# Changing a minibinder against a DUF192 domain-containing protein

The target is a DUF192 domain-containing protein from Alphaproteobacteria.

Target sequence: MALVACSPNGSAAQDTAPAPAAETGPALSEAGLQLTDVTVVSGDERHTFTTELALTNAEQARGMMFRTEMGDDEGMLFPSYQPQARSFWMKNTPLPLDIIFIGPGNRITNIEAGVPYSTDSVFSDGPAVAVFEIRGGLSEELGIKPGDMVEWELPE

Starting binder sequence: DEEEFDALFMELQDTFAEAMSEAPDEKLDAVKTANKKMAKIYAKADSAEAKQRTVNKFRKIAAKILQ

Co-folded model of the target and the binder:
């Protein structure tokens, strides 16, 4: 079982986050998704991204749909509950994306270009444990490549 | 109910991803063609009924190709 990037409807503007003091309680994005840091280790370099977690099937089907901005230190992570082949597309997705498939052992297996609005699927190379999306072109700019380690923590 | 159908379609897309990784060489083109056709038809579906028909149809197609 696997995932596609992106479905519609990211209008969950629930403003329940009070505390600035970076302690307990989940940090949430403006879309209401939980945040975590994802770090890609590429040679001697570490690249850390403030990353929205798409945890439920609905969140994963929506993905980056209708998003018009993404900073160079931001991303979205799509964890799998078990290793499985994944299929992603760019339906309703205006931002160009690098779609990074992460295999068992937390190493990148392949990186595919997400062409805005394309309904042509891209696929993981074998089972994926997570898929990570960042701004299109950024992986090449930073030297992120297949074989690199990816580290993250899931909230409880 | 559009989110519910999109989630079901997501599961179907993953079924095709598994099929592509497991298909013998002689069936691979059929799986790729079915997947591309499925995505185009679903992307154009503008009603719950059309979306459901597409999901049901292509689940059967995937199973048949790989039997």
């Amino acid at each position: 079982m696997a995932l596609v990037a992106c479905s519609p409807n990211g209008s969950a503007a629930q403003d329940t986050a009070p505390a600035p003091a970076a302690e307990t309680g989940p940090a949430l994005s403006e879309a209401g998704l939980q945040l975590t840091d994802v770090t890609v280790v590429s040679g001697d370099e570490r690249h850390t991204f403030t990353t929205e977690l798409a945890l439920t099937n609905a969140e994963q089907a929506r993905g980056m749909m209708f998003r018009t901005e993404m900073g160079d230190d931001e991303g979205m992570l799509f964890p799998s509950y078990q290793p499985q082949a994944r299929s992603f597309w760019m339906k309703n997705t205006p931002l160009p994306l690098d779609i990074i498939f992460i295999g068992p052992g937390n190493r990148i297996t392949n990186i595919e270009a997400g062409v805005p609005y394309s309904t042509d699927s891209v696929f993981s190379d074998g089972p994926a444990v997570a898929v990570f999306e960042i701004r299109g072109g950024l992986s090449e700019e930073l030297g992120i490549k297949p074989g690199d380690m990816v580290e993250w923590e899931l909230p409880e | 109910d559009e989110e519910e159908f999109d989630a079901l379609f997501m599961e179907l897309q993953d079924t095709f991803a598994e099929a592509m990784s497991e298909a013998p060489d002689e069936k691979l083109d059929a799986v790729k063609t079915a997947n591309k056709k499925m995505a185009k038809i679903y992307a154009k579906a503008d009603s719950a009924e059309a979306k459901q028909r597409t999901v049901n149809k292509f689940r059967k197609i995937a199973a048949k190709i790989l039997q």

All structures and shifts in binding described here are computed predictions, not measurements.

## Asn35 to Ala

Changing the binder's Asn35 to Ala is predicted to weaken binding relative to the starting design, which serves as the template. Asn35, in helix 2, only grazes the target's Ser121 and Phe123, yet the candidate has no reliable pose. Such light contact does not readily explain the loss.

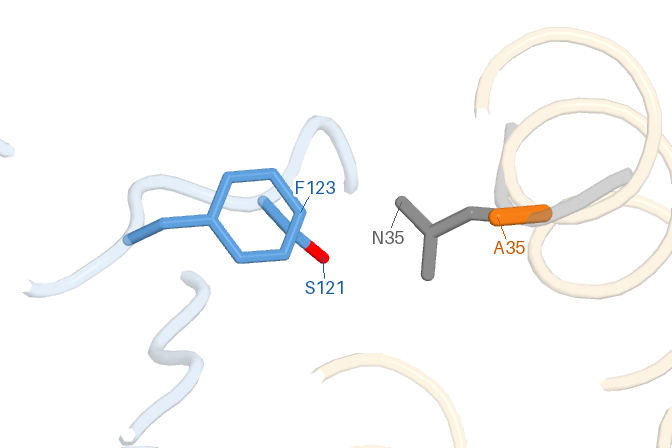
Asn35 to Ala, overlaid on the template's pose near target Ser121 and Phe123, with the old side chain gray, the new one orange and target residues blue. In every panel, a dashed line is a polar contact in that particular model; the text counts only contacts that most of the models share.

## Glu11 to Tyr and Gln13 to Asn

With Glu11 changed to Tyr and Gln13 to Asn, the candidate scores far below the template. In helix 1, Glu11 brushes the target's Asn57, and Gln13 rests against target Trp89. The shorter Asn might not reach that ring, but the new pose is uncertain and either change could be responsible.

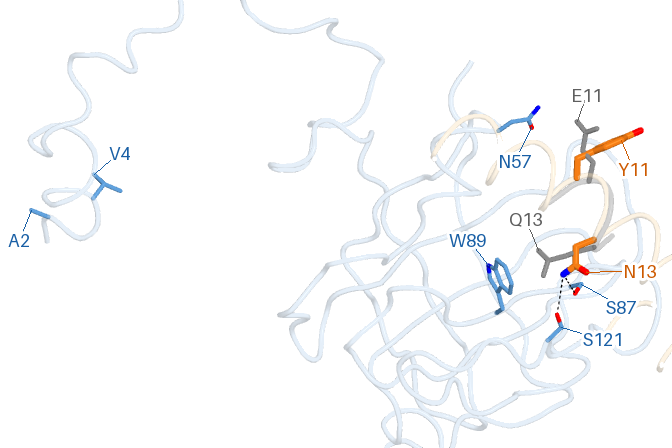
Glu11 to Tyr and Gln13 to Asn, with target residues including Asn57 and Trp89.

## Lys36 to Glu and Ala43 to Gly

Changing Lys36 to Glu and Ala43 to Gly is predicted to diminish binding sharply, and leaves the pose unresolved. Glu would bring a negative charge near the target's Asp120, which Lys36 lightly touches. Gly removes the methyl group lying against target Thr119 and may loosen helix 2. Both are plausible causes.

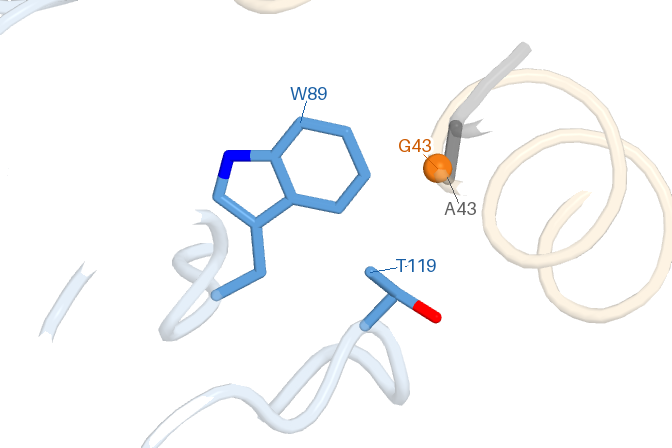
Ala43 to Gly, with target Trp89 and Thr119.

## Glu18 to Asp and Tyr42 to His

The candidate pairing Glu18 to Asp with Tyr42 to His ranks much lower. In the template, Glu18 lies against the target's Ala85 and hydrogen-bonds to its backbone, while Tyr42 meets target Trp89. Both replacements are smaller and may fall short, though no dependable pose shows this.

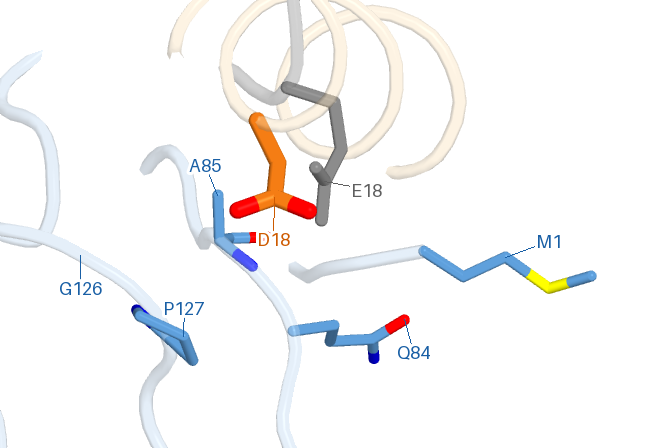
Glu18 to Asp, overlaid on the template's pose near target Gln84 and Ala85.

## Gln13 to Arg

On its own, Gln13 to Arg is predicted to be harmful. It replaces a neutral neighbor of the target's Trp89 with a longer, charged one. Arg can lie well against aromatic rings, but this candidate has no trustworthy placement, so the cause is unclear.

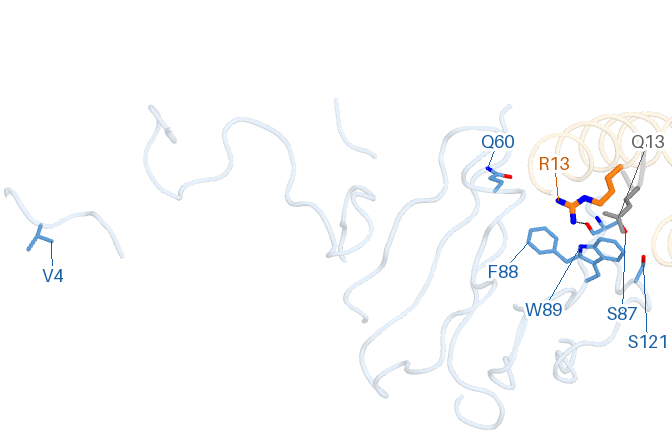
Gln13 to Arg, with target residues including Ser87 and Trp89.

## Met20 to Val and Ala39 to Pro

Together, Met20 to Val and Ala39 to Pro are predicted to weaken binding greatly. Met20 contacts the target's Phe123, and Ala39 contacts target Trp89. Val has less reach than Met, and Pro tends to disrupt helices. Either might explain why the candidate finds no settled pose.

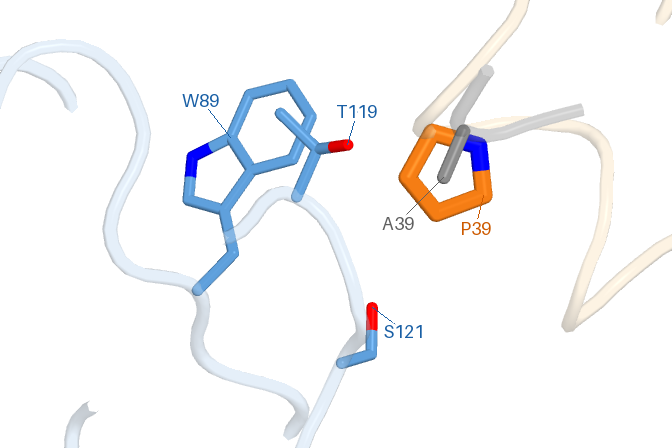
Ala39 to Pro, with target Trp89, Thr119 and Ser121.

## Phe9 to Ala and Ala17 to Gln

Changing Phe9 to Ala and Ala17 to Gln scores below the template, with an uncertain pose. The first change removes an aromatic partner of the target's Trp89. The second may crowd the spot where Ala17 nestles among target Ala85, Arg86 and Phe123. Their effects cannot be separated.

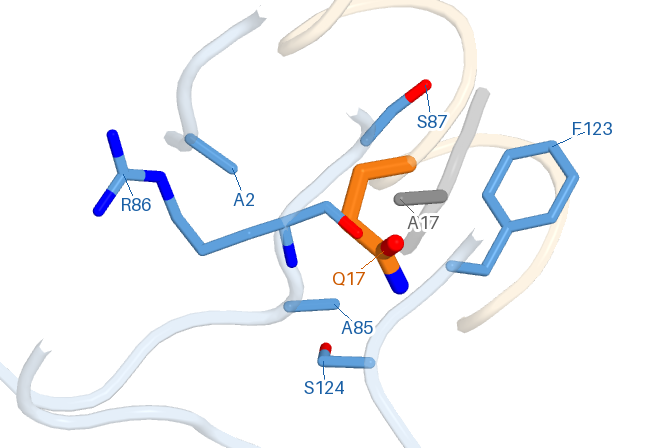
Ala17 to Gln, overlaid on the template's pose near target Ala85, Arg86 and Phe123.

## Asp6 to His and Ala39 to Val

Asp6 to His combined with Ala39 to Val ranks far lower and cannot be placed reliably. Asp6 only skims the target's Ala61 and Lys91, though its charge may suit the lysine. Branched Val favors helices less than Ala and might fit awkwardly against target Trp89.

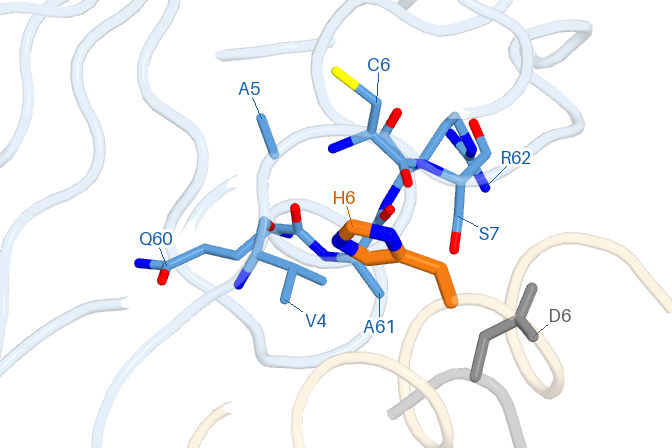
Asp6 to His, overlaid on the template's pose near target Gln60, Ala61 and Arg62.

## Glu18 to Pro

Glu18 to Pro is predicted to diminish binding. Pro cannot reproduce the side-chain hydrogen bond to the backbone of target Ala85, and it may bend helix 1. With the new pose in doubt, both explanations remain inferences.

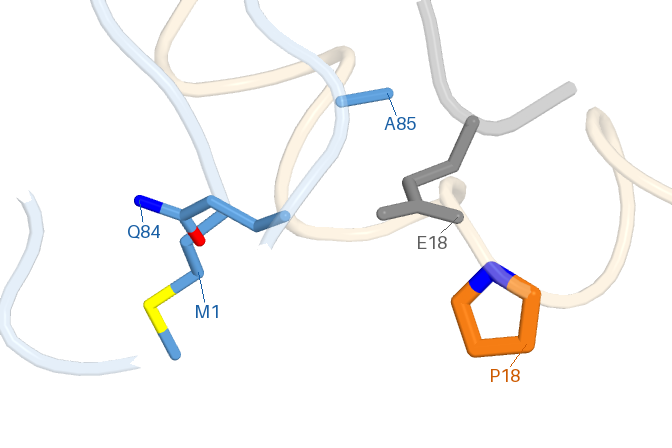
Glu18 to Pro, overlaid on the template's pose near target Gln84 and Ala85.

## Ser21 to Gln

Ser21 to Gln is predicted to boost binding greatly. Ser21, in helix 1, has no consistent target contact, whereas Gln hydrogen-bonds to the backbone of target Ser124 and lies against Gly126. The extra length probably lets the binder engage this loop. Elsewhere, the binder's Ala43 gains contact with target Trp89 as Gln13 eases away from it. This candidate becomes the template.

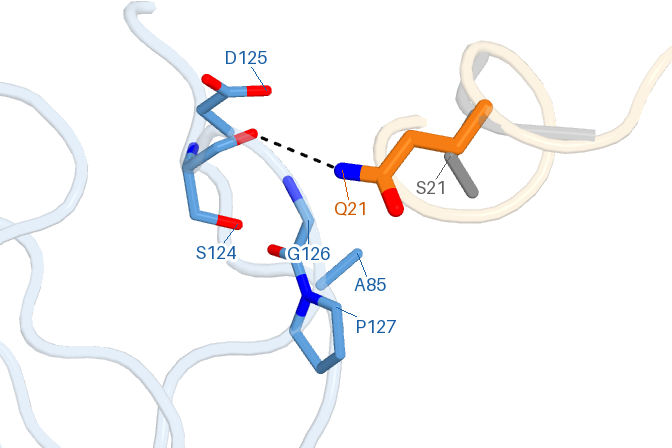
Ser21 to Gln, with target Ala85 and Ser124 through Pro127.

## Gln13 to Arg and Ala39 to Asn

Adding Gln13 to Arg and Ala39 to Asn is predicted to strengthen binding. Where Gln13 only grazes the target's Ser87 and Trp89, Arg hydrogen-bonds to the Ser87 backbone and lies against the ring. Asn39 keeps the Trp89 contact of Ala and adds hydrogen bonds to target Ser121 and the Thr119 backbone.

Both changes enter the template. Neither can take sole credit, and since Arg13 alone ranks lower in the starting design, its effect may depend on the surrounding residues.

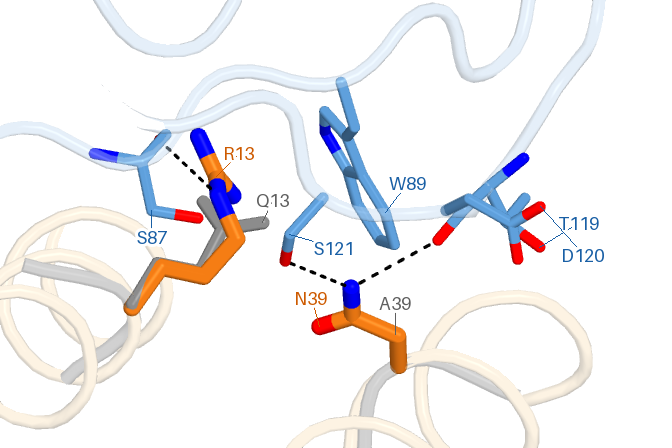
Gln13 to Arg and Ala39 to Asn, with target Ser87, Trp89, Thr119 and Ser121.

## Asn35 to Asp and Tyr42 to His

Asn35 to Asp together with Tyr42 to His scores below the new template. Asp keeps the hydrogen bond that Asn35 now makes to the target's Ser121, but His only brushes target Trp89 and Lys91, suggesting that the smaller ring is the problem. The binder's Gln21 also loses its packing on target Gly126, while Arg13 trades its Ser87 backbone bond for contacts with the target's Ser87 side chain and Phe88 backbone.

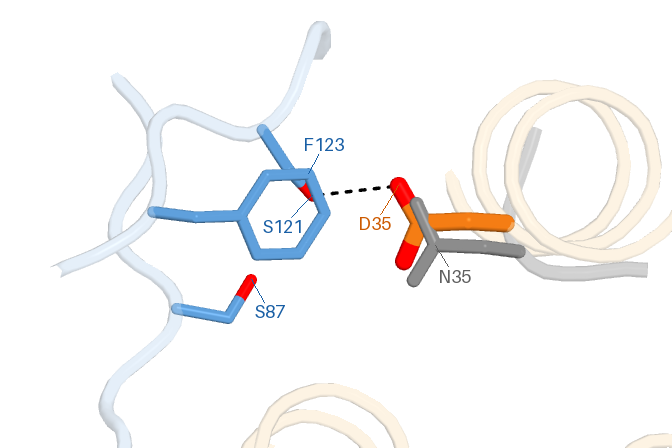
Asn35 to Asp, with target Ser87, Ser121 and Phe123.

## Asp14 to Asn

Asp14 to Asn is predicted to be harmless, and the template stays. Asn still rests on the target's Arg86 and hydrogen-bonds to the Ser87 backbone. The salt bridge with Arg86 disappears, as does the bond from the binder's Arg13 to that same backbone, so neither seems essential here.

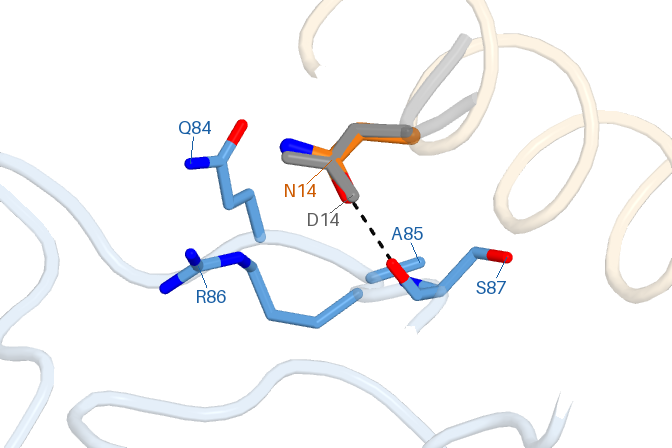
Asp14 to Asn, with target Gln84 through Ser87.

## Ala7 to Val and Asn35 to Asp

With Ala7 changed to Val and Asn35 to Asp, the candidate ranks level with the template and is not carried forward. Val extends the contact with target Asn57 to Ala58, and Asp again bonds to target Ser121. The binder's Tyr42 loses its packing against Trp89, so small gains and losses may cancel.

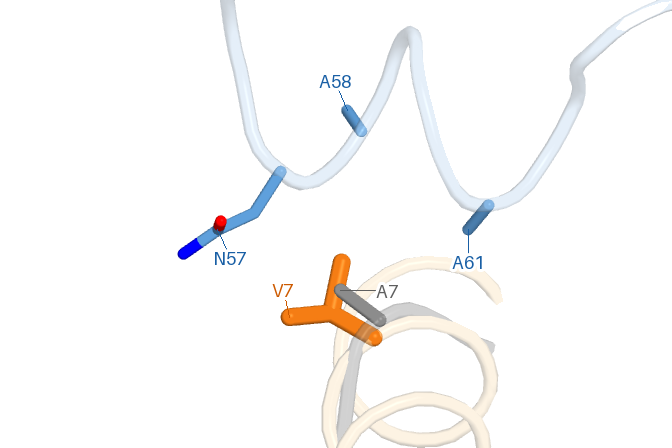
Ala7 to Val, with target Asn57, Ala58 and Ala61.

## Tyr42 to His

Alone, Tyr42 to His is predicted to be very harmful, and the pose becomes uncertain. This supports a role for His42 in both earlier losses that include it. The larger Tyr ring probably suits the target's Trp89 better, although the previous candidate loses that contact at no net cost, so Tyr may also support the binder's own fold.

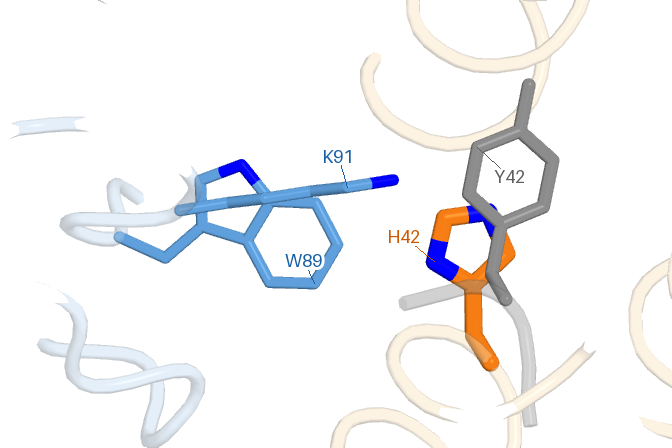
Tyr42 to His, with target Trp89 and Lys91.

## Gln21 to Arg

Gln21 to Arg scores about the same as the template, which keeps Gln. In the template, Gln hydrogen-bonds to the backbones of target Ser124 and Gly126. Arg gives up those bonds but lies along Gly126 and Pro127. Reaching this loop may matter more than the kind of contact made.

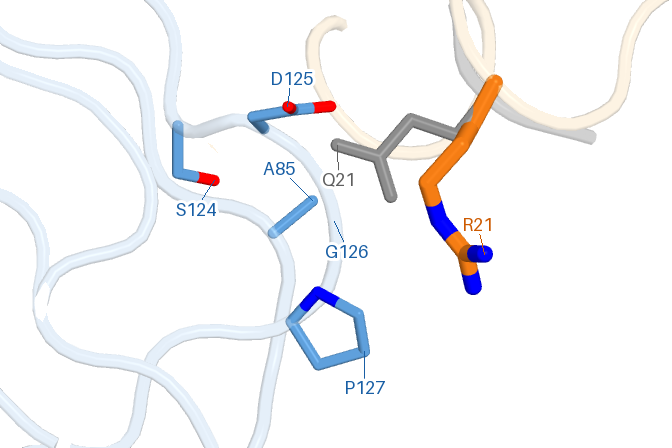
Gln21 to Arg, with target Ala85 and Ser124 through Pro127.

## Glu11 to Phe

Glu11 to Phe leaves predicted binding essentially unchanged and is not adopted. A hydrogen bond to the target's Asn57 gives way to packing against Asn57 and Tyr81, apparently an even trade.

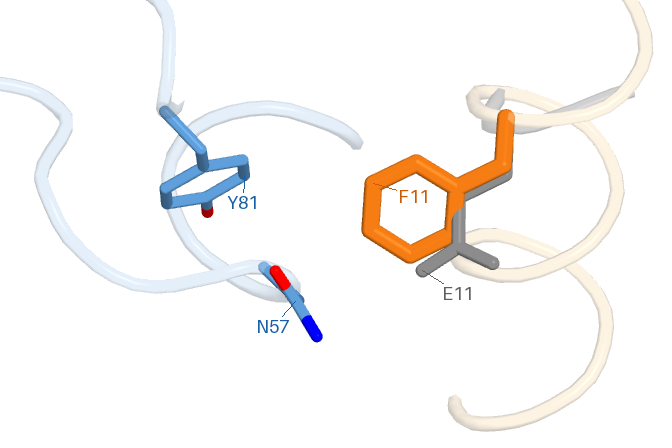
Glu11 to Phe, with target Asn57 and Tyr81.

## The resulting design

The best design carries Ser21 to Gln, Gln13 to Arg and Ala39 to Asn. It ranks far above the starting design, and its interface is predicted with confidence.

Final binder sequence: DEEEFDALFMELRDTFAEAMQEAPDEKLDAVKTANKKMNKIYAKADSAEAKQRTVNKFRKIAAKILQ

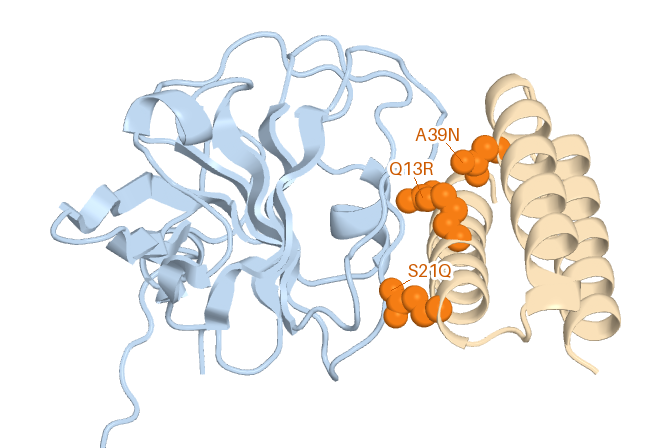
The final complex, with the target pale blue, the binder pale orange and the changed side chains as orange spheres.

## What this target wants from a binder

The predictions favor surrounding the target's Trp89 with binder Phe9, Arg13, Asn39, Tyr42 and Ala43, with the most direct evidence for Tyr at 42. They also favor polar side chains that reach the target's loops. The clearest gain comes from a long residue at binder position 21, Gln or Arg, meeting the loop around target Gly126. Arg13 and Asn39 help as a pair, bonding to target Ser87, Thr119 and Ser121.

Along helix 1, the favored design keeps Met10 against the target's Asn57, Gln60 and Ala61, small Ala17 and flexible Met20 against Phe123, and Glu18 bonded to the Ala85 backbone. Binder positions 14 and 35 appear to accept either Asn or Asp, each able to hydrogen-bond, while 7 and 11 tolerate hydrophobic replacements without gain.

The predictions disfavor His at binder position 42, Ala at 35, Pro at 18, and Arg at 13 as a lone change to the starting design. Pro or Val at 39, Gly at 43, Gln at 17 and smaller residues at 9, 13, 18 or 20 also call for caution, though each appears only alongside another change.